An antibody Fv at a helical site on a Corynebacterium YbjN domain-containing protein

The target is a YbjN domain-containing protein from Corynebacterium, and the sequence used here may be one domain of it. The binder is an antibody Fv, a VH and a VL domain. Every structure and every effect on binding described below is the output of a prediction model, not a laboratory measurement, so whether any of these designs binds is unknown.

Target sequence: MRAINLARVATAFKNIGVETELDSNQLNIIQLRVPIAASVESGQLLVLAADWDLELDNTPELQRDLFFRINDFHRKYTRIKIAMDTENEHAVLSFFDVISCHPGLSDSLLELTLQSSLGGLIHAAYELSSQIPGADVSPAPTTEWGGV

Starting design: VH: EVQLVESGPALVKPTQTLTLTCSFSGFSDDLDGMYVSWIRQPPGKALEWLALINLDENSRYITYSSSLKTRLTISKDTSKSQVVLTMTNMDPVDTATYYCARNGIDDEYFSFYIDLWGRGTLVTVSS VL: QPVLTQPPSASGTPGQRVTISCSGSSSNKVLYGMSWYQQVPGTAPKLLIYGFSLRPSGVPDRFSGSKSATSASLAISGLQSEDEADYYCAATDFADFYPTVFGGGTKLTVL

Here is the predicted structure of the unmutated complex.
């Protein structure tokens, strides 16, 4: 079983048709409206993550509402983790999937794992944002990049 | 039993607005995480997805086919177990069987699929 | 709008294995979780396969699904006359966010 590394992840993304750019020690996915990055830690952890600025003031009232909505999401879906930043001026949600790949993955399983993780992150972002009044609830493509 | 039933006019004149109602029954009391789509099929032609809405009481998640977005409105009334589709400015090319459908999301790829279809209702657009 | 391409027709004789392909265009490569539907003429479609290869309860195991990078296949082994129908693939496209993109359909004839 071969350990994963960032080069293998980049190749797997290419094989499933996902374009990425290398930035230091992570791969940024460049064809999606939700900015997602992938990284590998110590050859055993595959991490996919996105930070999403809701473009709403980070008031105590909003934080309280987000707390309950995130908790409710976690009760329904156990894989994708969502956290909120309580100190930013805007409400920012962090979505991430951490996958233990010890002792490694086959190429085909790595490709399936990346597809599954991307789908989960994108679905979580879309579903949670649709529940928040005044947020940009349509992560639909803009006319400028990747969309029509 | 779990059912979806489409209702609406069988005949619509060009330029008129079509309103279709999907009545659902036998679903669980907790509608969270459930979705309904509208799909159409012109006679002898392929299936075409039109719109999707979630059934969650405390949120609205709506998407439309990009080519038809300006003509479509989807809404829900969960107290009546109904989803409603409105399509404006009907044209003879919109003649089709219209289906109401329930979507699931698979656990592995988080993609939508359709696990239950209504029987469909034929809508003819002619003068 | 995303496009899924299927052959317009396929045929086989009873007992044969038939494969129907479904592929995305080069411009919409982020296809997730292919599903397959059988439509007997005059009826609503019925789910055969979801998540590329998962079979719901009640669908015979002679129906199977598989995938490659941007495409998928439905295979029907032990072909029977009752399998004569139209078959549709569908996928979710998260790049442009289409919950369901249908292929054009394949008419299967059992000779």

Residues are numbered sequentially along each chain as shown; H: and L: mark the binder's heavy and light chains, and residues without a prefix belong to the target. The site centres on helical residues from Leu112 to Gln131, flanked by Lys76 and by loops that include Val18, Gln31, Arg79 and Trp145. It is mixed in character. Leu112, Leu118, Ile122 and Tyr126 offer hydrophobic surface around the small Gly119 and Gly120, while Lys76, Arg79 and Glu127 bring charge, and Ser130 and Gln131 are polar. The starting design is the first reference.

The first variant is H:Y35L/L:F94P/L:D96G. In the reference, H:Tyr35 in CDR-H1 hydrogen-bonds to Glu127, L:Phe94 in CDR-L3 packs against Gly119 and Ile122, and L:Asp96 in the same loop only grazes Pro141. The variant scores below the reference, which stands. The model offers no reliable placement for the new side chains. Leucine cannot replace the tyrosine's hydrogen bond, which may contribute, but the three substitutions are not separated.

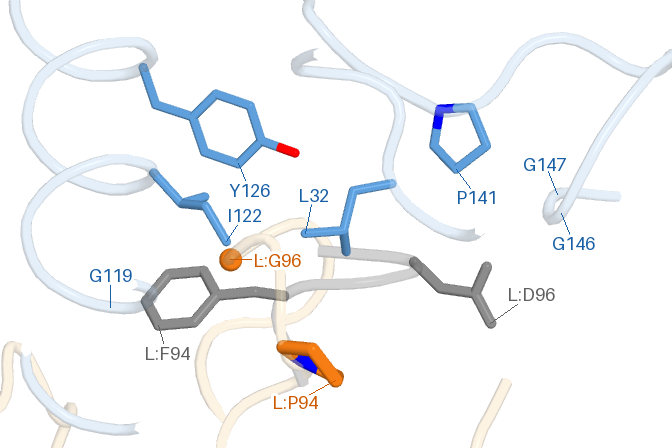
Close-up of L:F94P and L:D96G laid onto the earlier design's pose, near target residues Gly119, Ile122, Tyr126 and Pro141, with old side chains gray, new ones orange and the target's residues blue. Here and below, any dashes link polar atoms that lie close in one sampled model; the text counts only contacts that most of the models share.

The next variant carries a single substitution, H:Y109N. H:Tyr109 sits in CDR-H3 and lies against Leu112 and Gln115. Computed binding goes down, and the reference is kept. No trustworthy pose shows what the asparagine does; a likely reason is that a small polar side chain covers Leu112 less well than an aromatic ring.

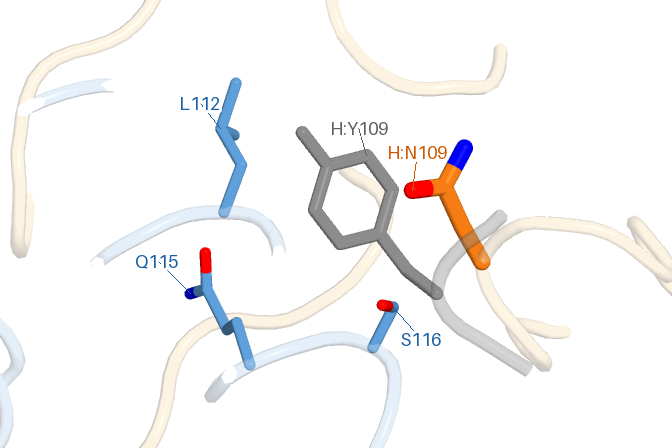
Close-up of H:Y109N, with target residues Leu112, Gln115 and Ser116.

In H:Y35W/H:R60N/L:F52N, H:Tyr35 is again the residue bonded to Glu127. H:Arg60 in CDR-H2 makes slight contact with Ser130, and L:Phe52 in CDR-L2 has no lasting contact with the target. The variant comes out behind in the prediction, and the reference does not change. Its pose is too uncertain to read. Tryptophan keeps an aromatic ring but lacks tyrosine's hydroxyl, which may matter beside Glu127, though the other two substitutions could share the cost.

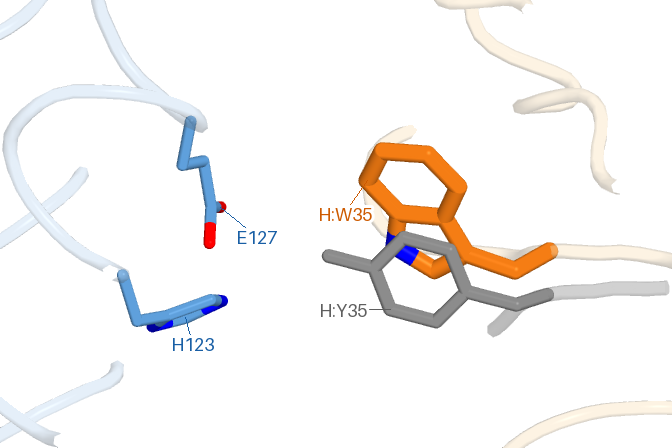
Close-up of H:Y35W, with target residues His123 and Glu127.

The variant H:G33E/H:Y61D/L:Y32K alters both chains. H:Gly33 in CDR-H1 lightly meets Lys76 and Tyr77, H:Tyr61 in CDR-H2 rests on Ser130, and L:Tyr32 in CDR-L1 covers Gln115, Leu118 and Gly119. It scores below the reference, which is retained. The new contacts cannot be assigned with confidence. Exchanging two aromatic rings for charged groups probably sacrifices packing, but the data do not say which exchange costs more.

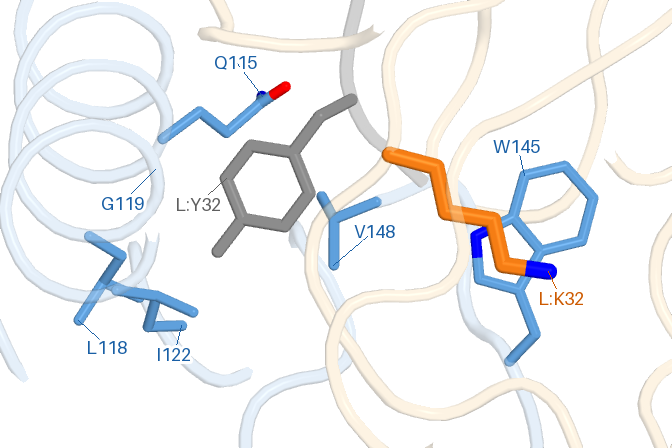
Close-up of L:Y32K, with target residues Gln115, Leu118, Gly119 and Ile122.

H:M34L changes a CDR-H1 residue that has no steady contact with the target. The prediction puts the variant level with the reference, which is not replaced. Leucine makes no steady contact either, yet the pose shifts: H:Tyr61 now packs against Tyr126, while H:Asp56 loses its salt bridge with Lys76 and H:Phe110 its packing on Arg79. The near-equal result fits a swap between two hydrophobic side chains of similar size.

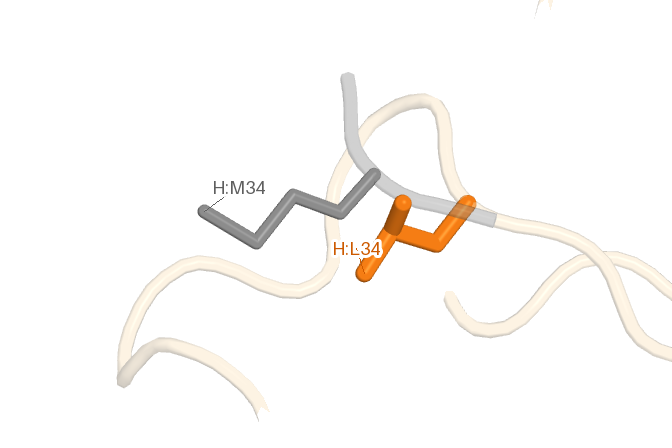
Close-up of H:M34L, where no target residue is close enough to be drawn.

The variant H:D32E/H:Y61I/L:D96R follows. H:Asp32 in CDR-H1 packs against Lys76 but also lies near the like-charged Asp72; H:Tyr61 rests on Ser130, and L:Asp96 grazes Pro141. Computed binding goes down, and the reference holds. No dependable pose is available. Isoleucine lacks the broad ring of H:Tyr61, a possible loss, but the variant cannot assign blame among its three substitutions.

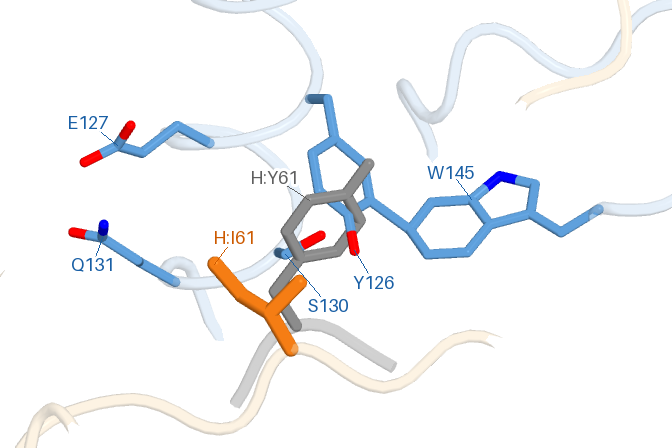
Close-up of H:Y61I, with target residues Tyr126, Glu127, Ser130, Gln131 and Trp145.

H:Y109L/L:L31K/L:Y32D returns to two aromatic positions. H:Tyr109 packs against Leu112 and Gln115, and L:Tyr32 against Gln115, Leu118 and Gly119; L:Leu31, also in CDR-L1, has only a glancing contact with Gln115. The variant falls behind in the prediction, leaving the reference in place. Its contacts remain unresolved. An acidic group at L:32 is a plausible mismatch for hydrophobic Leu118, although the combined result does not isolate it.

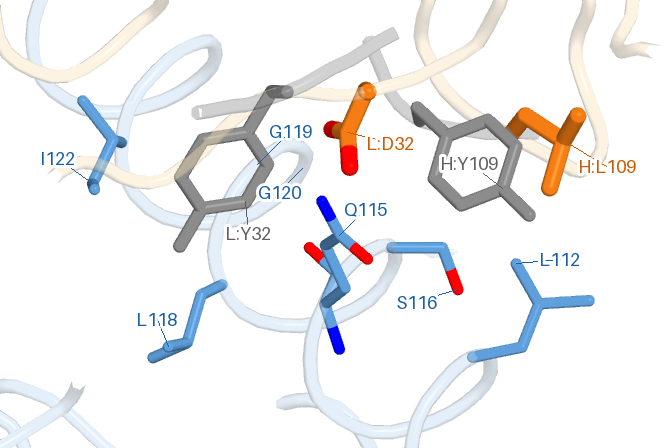
Close-up of L:Y32D and H:Y109L, with target residues Leu112, Gln115, Leu118, Gly119 and Ile122.

With H:S59D/L:Y32R/L:F94V, the CDR-H2 residue H:Ser59 starts out against Gln131, L:Tyr32 against Gln115, Leu118 and Gly119, and L:Phe94 against Gly119 and Ile122. This variant too scores below the reference, which stays. The model does not settle on a convincing pose. Both light-chain substitutions remove an aromatic ring from hydrophobic surface, a likely but unseparated cause.

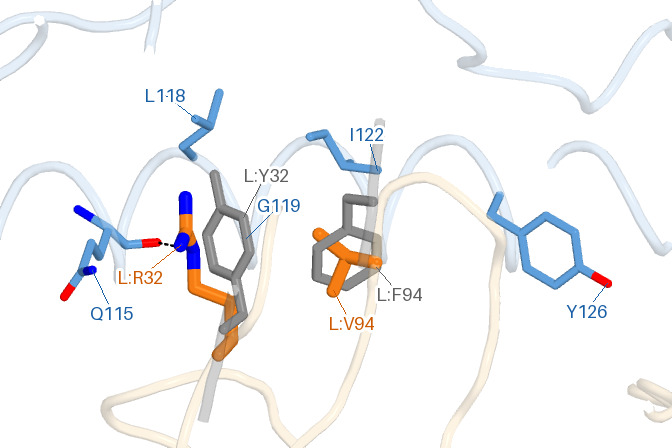
Close-up of L:Y32R and L:F94V, with target residues Gln115, Leu118, Gly119, Ile122 and Tyr126.

L:P99V is a single substitution in CDR-L3, at a proline without steady target contact. The variant comes out ahead in the prediction and becomes the new reference. L:Val99 does not touch the target steadily either; the changes lie elsewhere, in a shifted pose. H:Asp32 forms a salt bridge with Lys76 as H:Asp56 gives up its own, and H:Asp56 is no longer close to Glu127. H:Ser59 exchanges its packing on Gln131 for a hydrogen bond to Ser130, and H:Arg60 forms a backbone-to-backbone hydrogen bond with that same serine. Any effect of the valine is presumably indirect, and the contacts do not show how it arises.

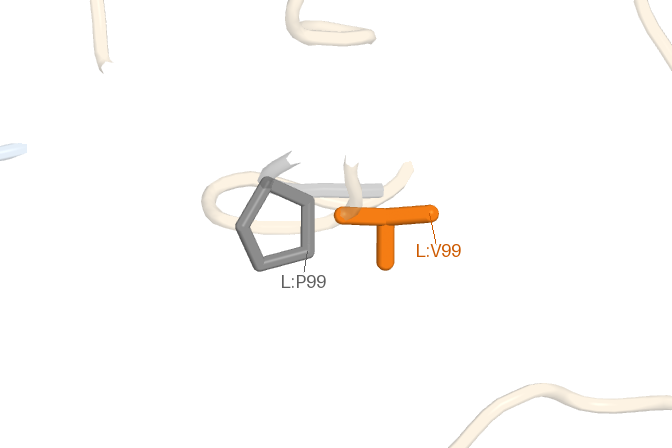
Close-up of L:P99V, with the old binder laid onto the new pose and no target residue close enough to be drawn.

Built on that design, H:S111F/L:V30G/L:D96R changes CDR-H3, CDR-L1 and CDR-L3. H:Ser111 and L:Asp96 have no steady target contact, while L:Val30 packs against Val18. Computed binding goes up, and this variant becomes the reference. H:Phe111 now covers Leu112. L:Gly30 forms a backbone-to-backbone hydrogen bond with Ile16, and L:Arg96 forms a salt bridge with Glu144, packs against Pro141 and Trp145, and hydrogen-bonds to Tyr126 through its backbone. H:Glu108 loses its backbone hydrogen bond to Ser116. The opposite charges of L:Arg96 and Glu144 offer a plausible gain, but L:D96R also occurs in the lower-scoring H:D32E/H:Y61I/L:D96R, so its own contribution is open.

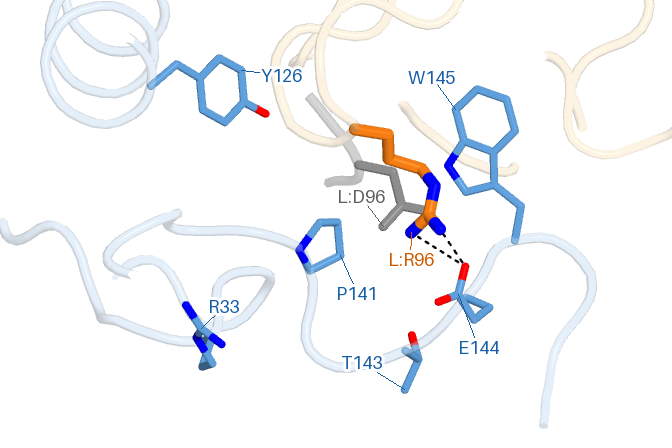
Close-up of L:D96R, with target residues Tyr126, Pro141, Glu144 and Trp145.

H:F110V tests one CDR-H3 position alone. H:Phe110 packs against Tyr77, Arg79, Ile80, Gly119, Gly120 and His123. The variant scores below the reference, which is kept. Valine retains only weak contact with Arg79, Ser116 and Gly119. It is hydrophobic too, so the likely shortfall is size and aromatic surface.

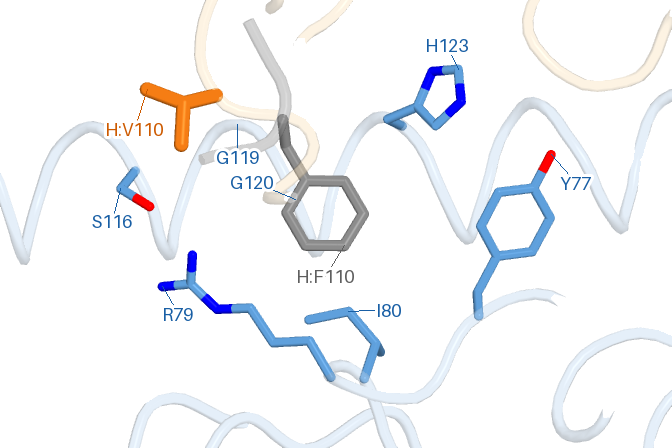
Close-up of H:F110V, with target residues Tyr77, Arg79, Ile80, Gly119, Gly120 and His123.

H:D30R reverses a charge in CDR-H1, where H:Asp30 makes only slight contact with Lys76. Computed binding is essentially unchanged, and the reference stays as it is. H:Arg30 gains a salt bridge with Asp72 and packs against Lys76, but it also sits near the like-charged Arg75. Attraction and repulsion may roughly cancel.

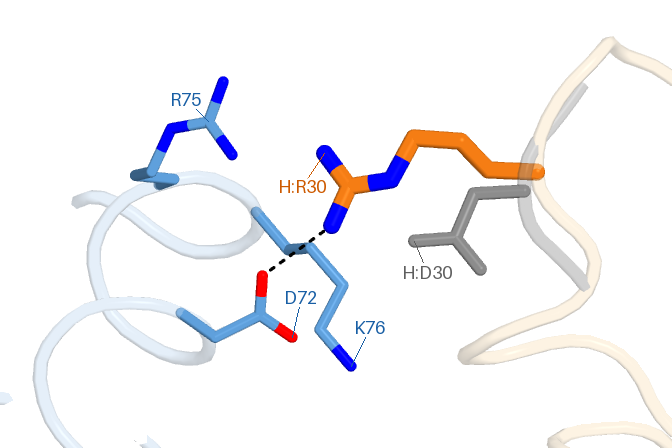
Close-up of H:D30R, with target residues Asp72, Arg75 and Lys76.

In H:S59T/L:L31F/L:F94I, H:Ser59 begins with its hydrogen bond to Ser130, and L:Leu31 packs against Gln31 and Leu118. L:Phe94 packs against Gly119 and Ile122 and makes a backbone hydrogen bond to Tyr126. The variant comes out far behind in the prediction, and the reference is unchanged. H:Thr59 packs against Ser130 and Gln131 without the hydrogen bond, and L:Phe31 keeps only a backbone hydrogen bond to Gln115. L:Ile94 holds its predecessor's contacts and adds His123. Hydrogen bonds from H:Asp56 to Gln131 and from H:Arg60 to the backbone of Ser129 also vanish, so weakened polar contact around CDR-H2 is one possible reason.

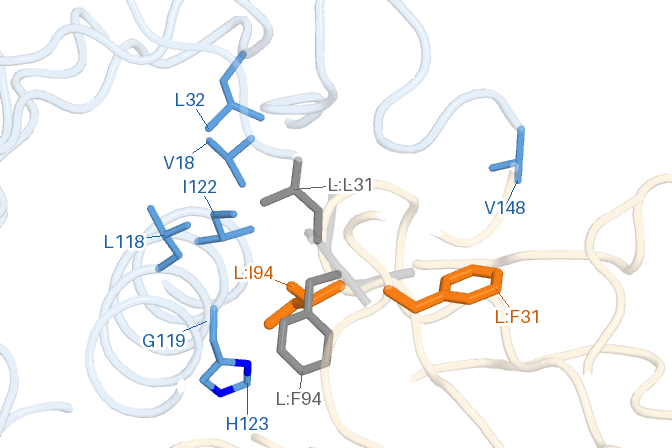
Close-up of L:F94I and L:L31F, with target residues Val18, Leu118, Gly119, Ile122 and His123.

L:G33T/L:M34I/L:F94I places the same isoleucine with different partners. L:Gly33 and L:Met34, both in CDR-L1, have no steady target contact; L:Phe94 has the contacts just described. The variant comes out ahead and becomes the reference. L:Thr33 and L:Ile34 still do not contact the target steadily, and L:Ile94 keeps Ile122 and the backbone hydrogen bond to Tyr126. H:Tyr109 gains a backbone hydrogen bond to Ser116, whereas H:Asp32 trades its salt bridge with Lys76 for a backbone hydrogen bond. These mixed changes do not clearly explain the gain.

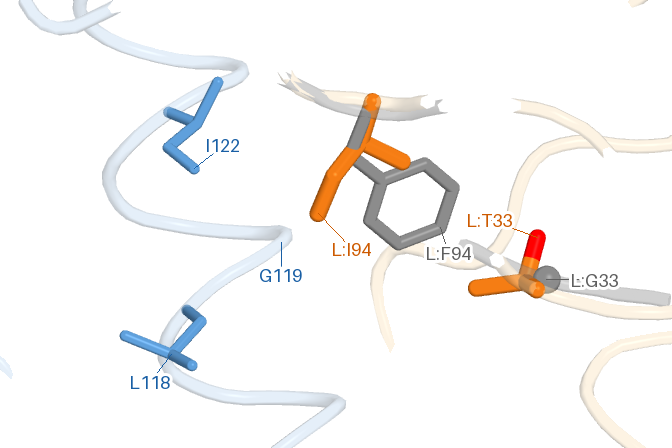
Close-up of L:F94I and L:G33T, with target residues Leu118, Gly119 and Ile122.

L:G30T/L:I94A/L:Y98F acts on this new reference. L:Gly30 lightly meets several residues, including Ile16 and Gln115; L:Ile94 packs against Ile122 and bonds to Tyr126 through its backbone; L:Tyr98 in CDR-L3 hydrogen-bonds to His123 and packs against Tyr126. Computed binding drops by a large margin, and the reference stands. L:Thr30 only skims Trp145 and Gly146, L:Ala94 keeps faint contacts, and L:Phe98 packs against His123 without the hydrogen bond. The shorter alanine and the missing tyrosine hydroxyl both plausibly cost contact, but their shares are unknown.

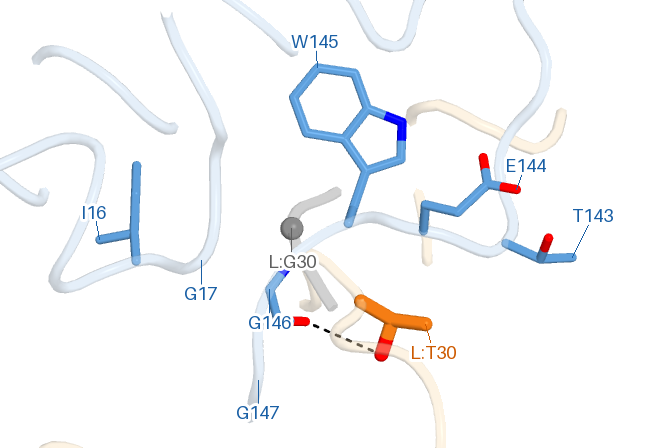
Close-up of L:G30T, with target residues Ile16, Gly17, Trp145 and Gly146.

The overall best is therefore L:G33T/L:M34I/L:F94I, built on L:P99V and H:S111F/L:V30G/L:D96R. It is predicted to be far better than the starting design, with moderate confidence in its interface. The salt bridge of L:Arg96 is not among its main contacts, whereas L:Lys29 pairs with Glu19.

Final design: VH: EVQLVESGPALVKPTQTLTLTCSFSGFSDDLDGMYVSWIRQPPGKALEWLALINLDENSRYITYSSSLKTRLTISKDTSKSQVVLTMTNMDPVDTATYYCARNGIDDEYFFFYIDLWGRGTLVTVSS VL: QPVLTQPPSASGTPGQRVTISCSGSSSNKGLYTISWYQQVPGTAPKLLIYGFSLRPSGVPDRFSGSKSATSASLAISGLQSEDEADYYCAATDIARFYVTVFGGGTKLTVL

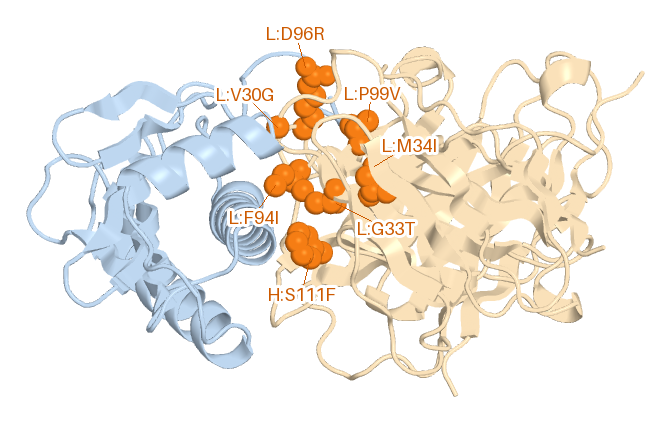
The whole final complex, with the target pale blue, the binder pale orange and the side chains that differ from the start shown as orange spheres.

For this target, the predictions favor a broad aromatic CDR-H3 over the helical surface. The clearest evidence is at H:110, where phenylalanine outscores valine, and at H:109, where tyrosine outscores asparagine; leucine at H:109 also loses, but in company. Phenylalanine at H:111 covers Leu112 in the best design, though it arrives with other changes. Tyrosine is the safer choice at H:35, H:61, L:32 and L:98, since every replacement tried there belongs to a lower-scoring variant, always alongside other substitutions. At L:94, isoleucine can serve, depending on its partners, while proline, valine and alanine appear only in losing combinations. Around Ser130 and Gln131, the predictions favor polar CDR-H2 side chains, serine at H:59 and arginine at H:60, and near Lys76 an aspartate at H:32. What they advise against is trimming the large side chains that cover Leu112, Gly119 and Ile122, or putting charge at L:32. Residues away from the target still deserve attention: L:P99V improves the prediction without touching it.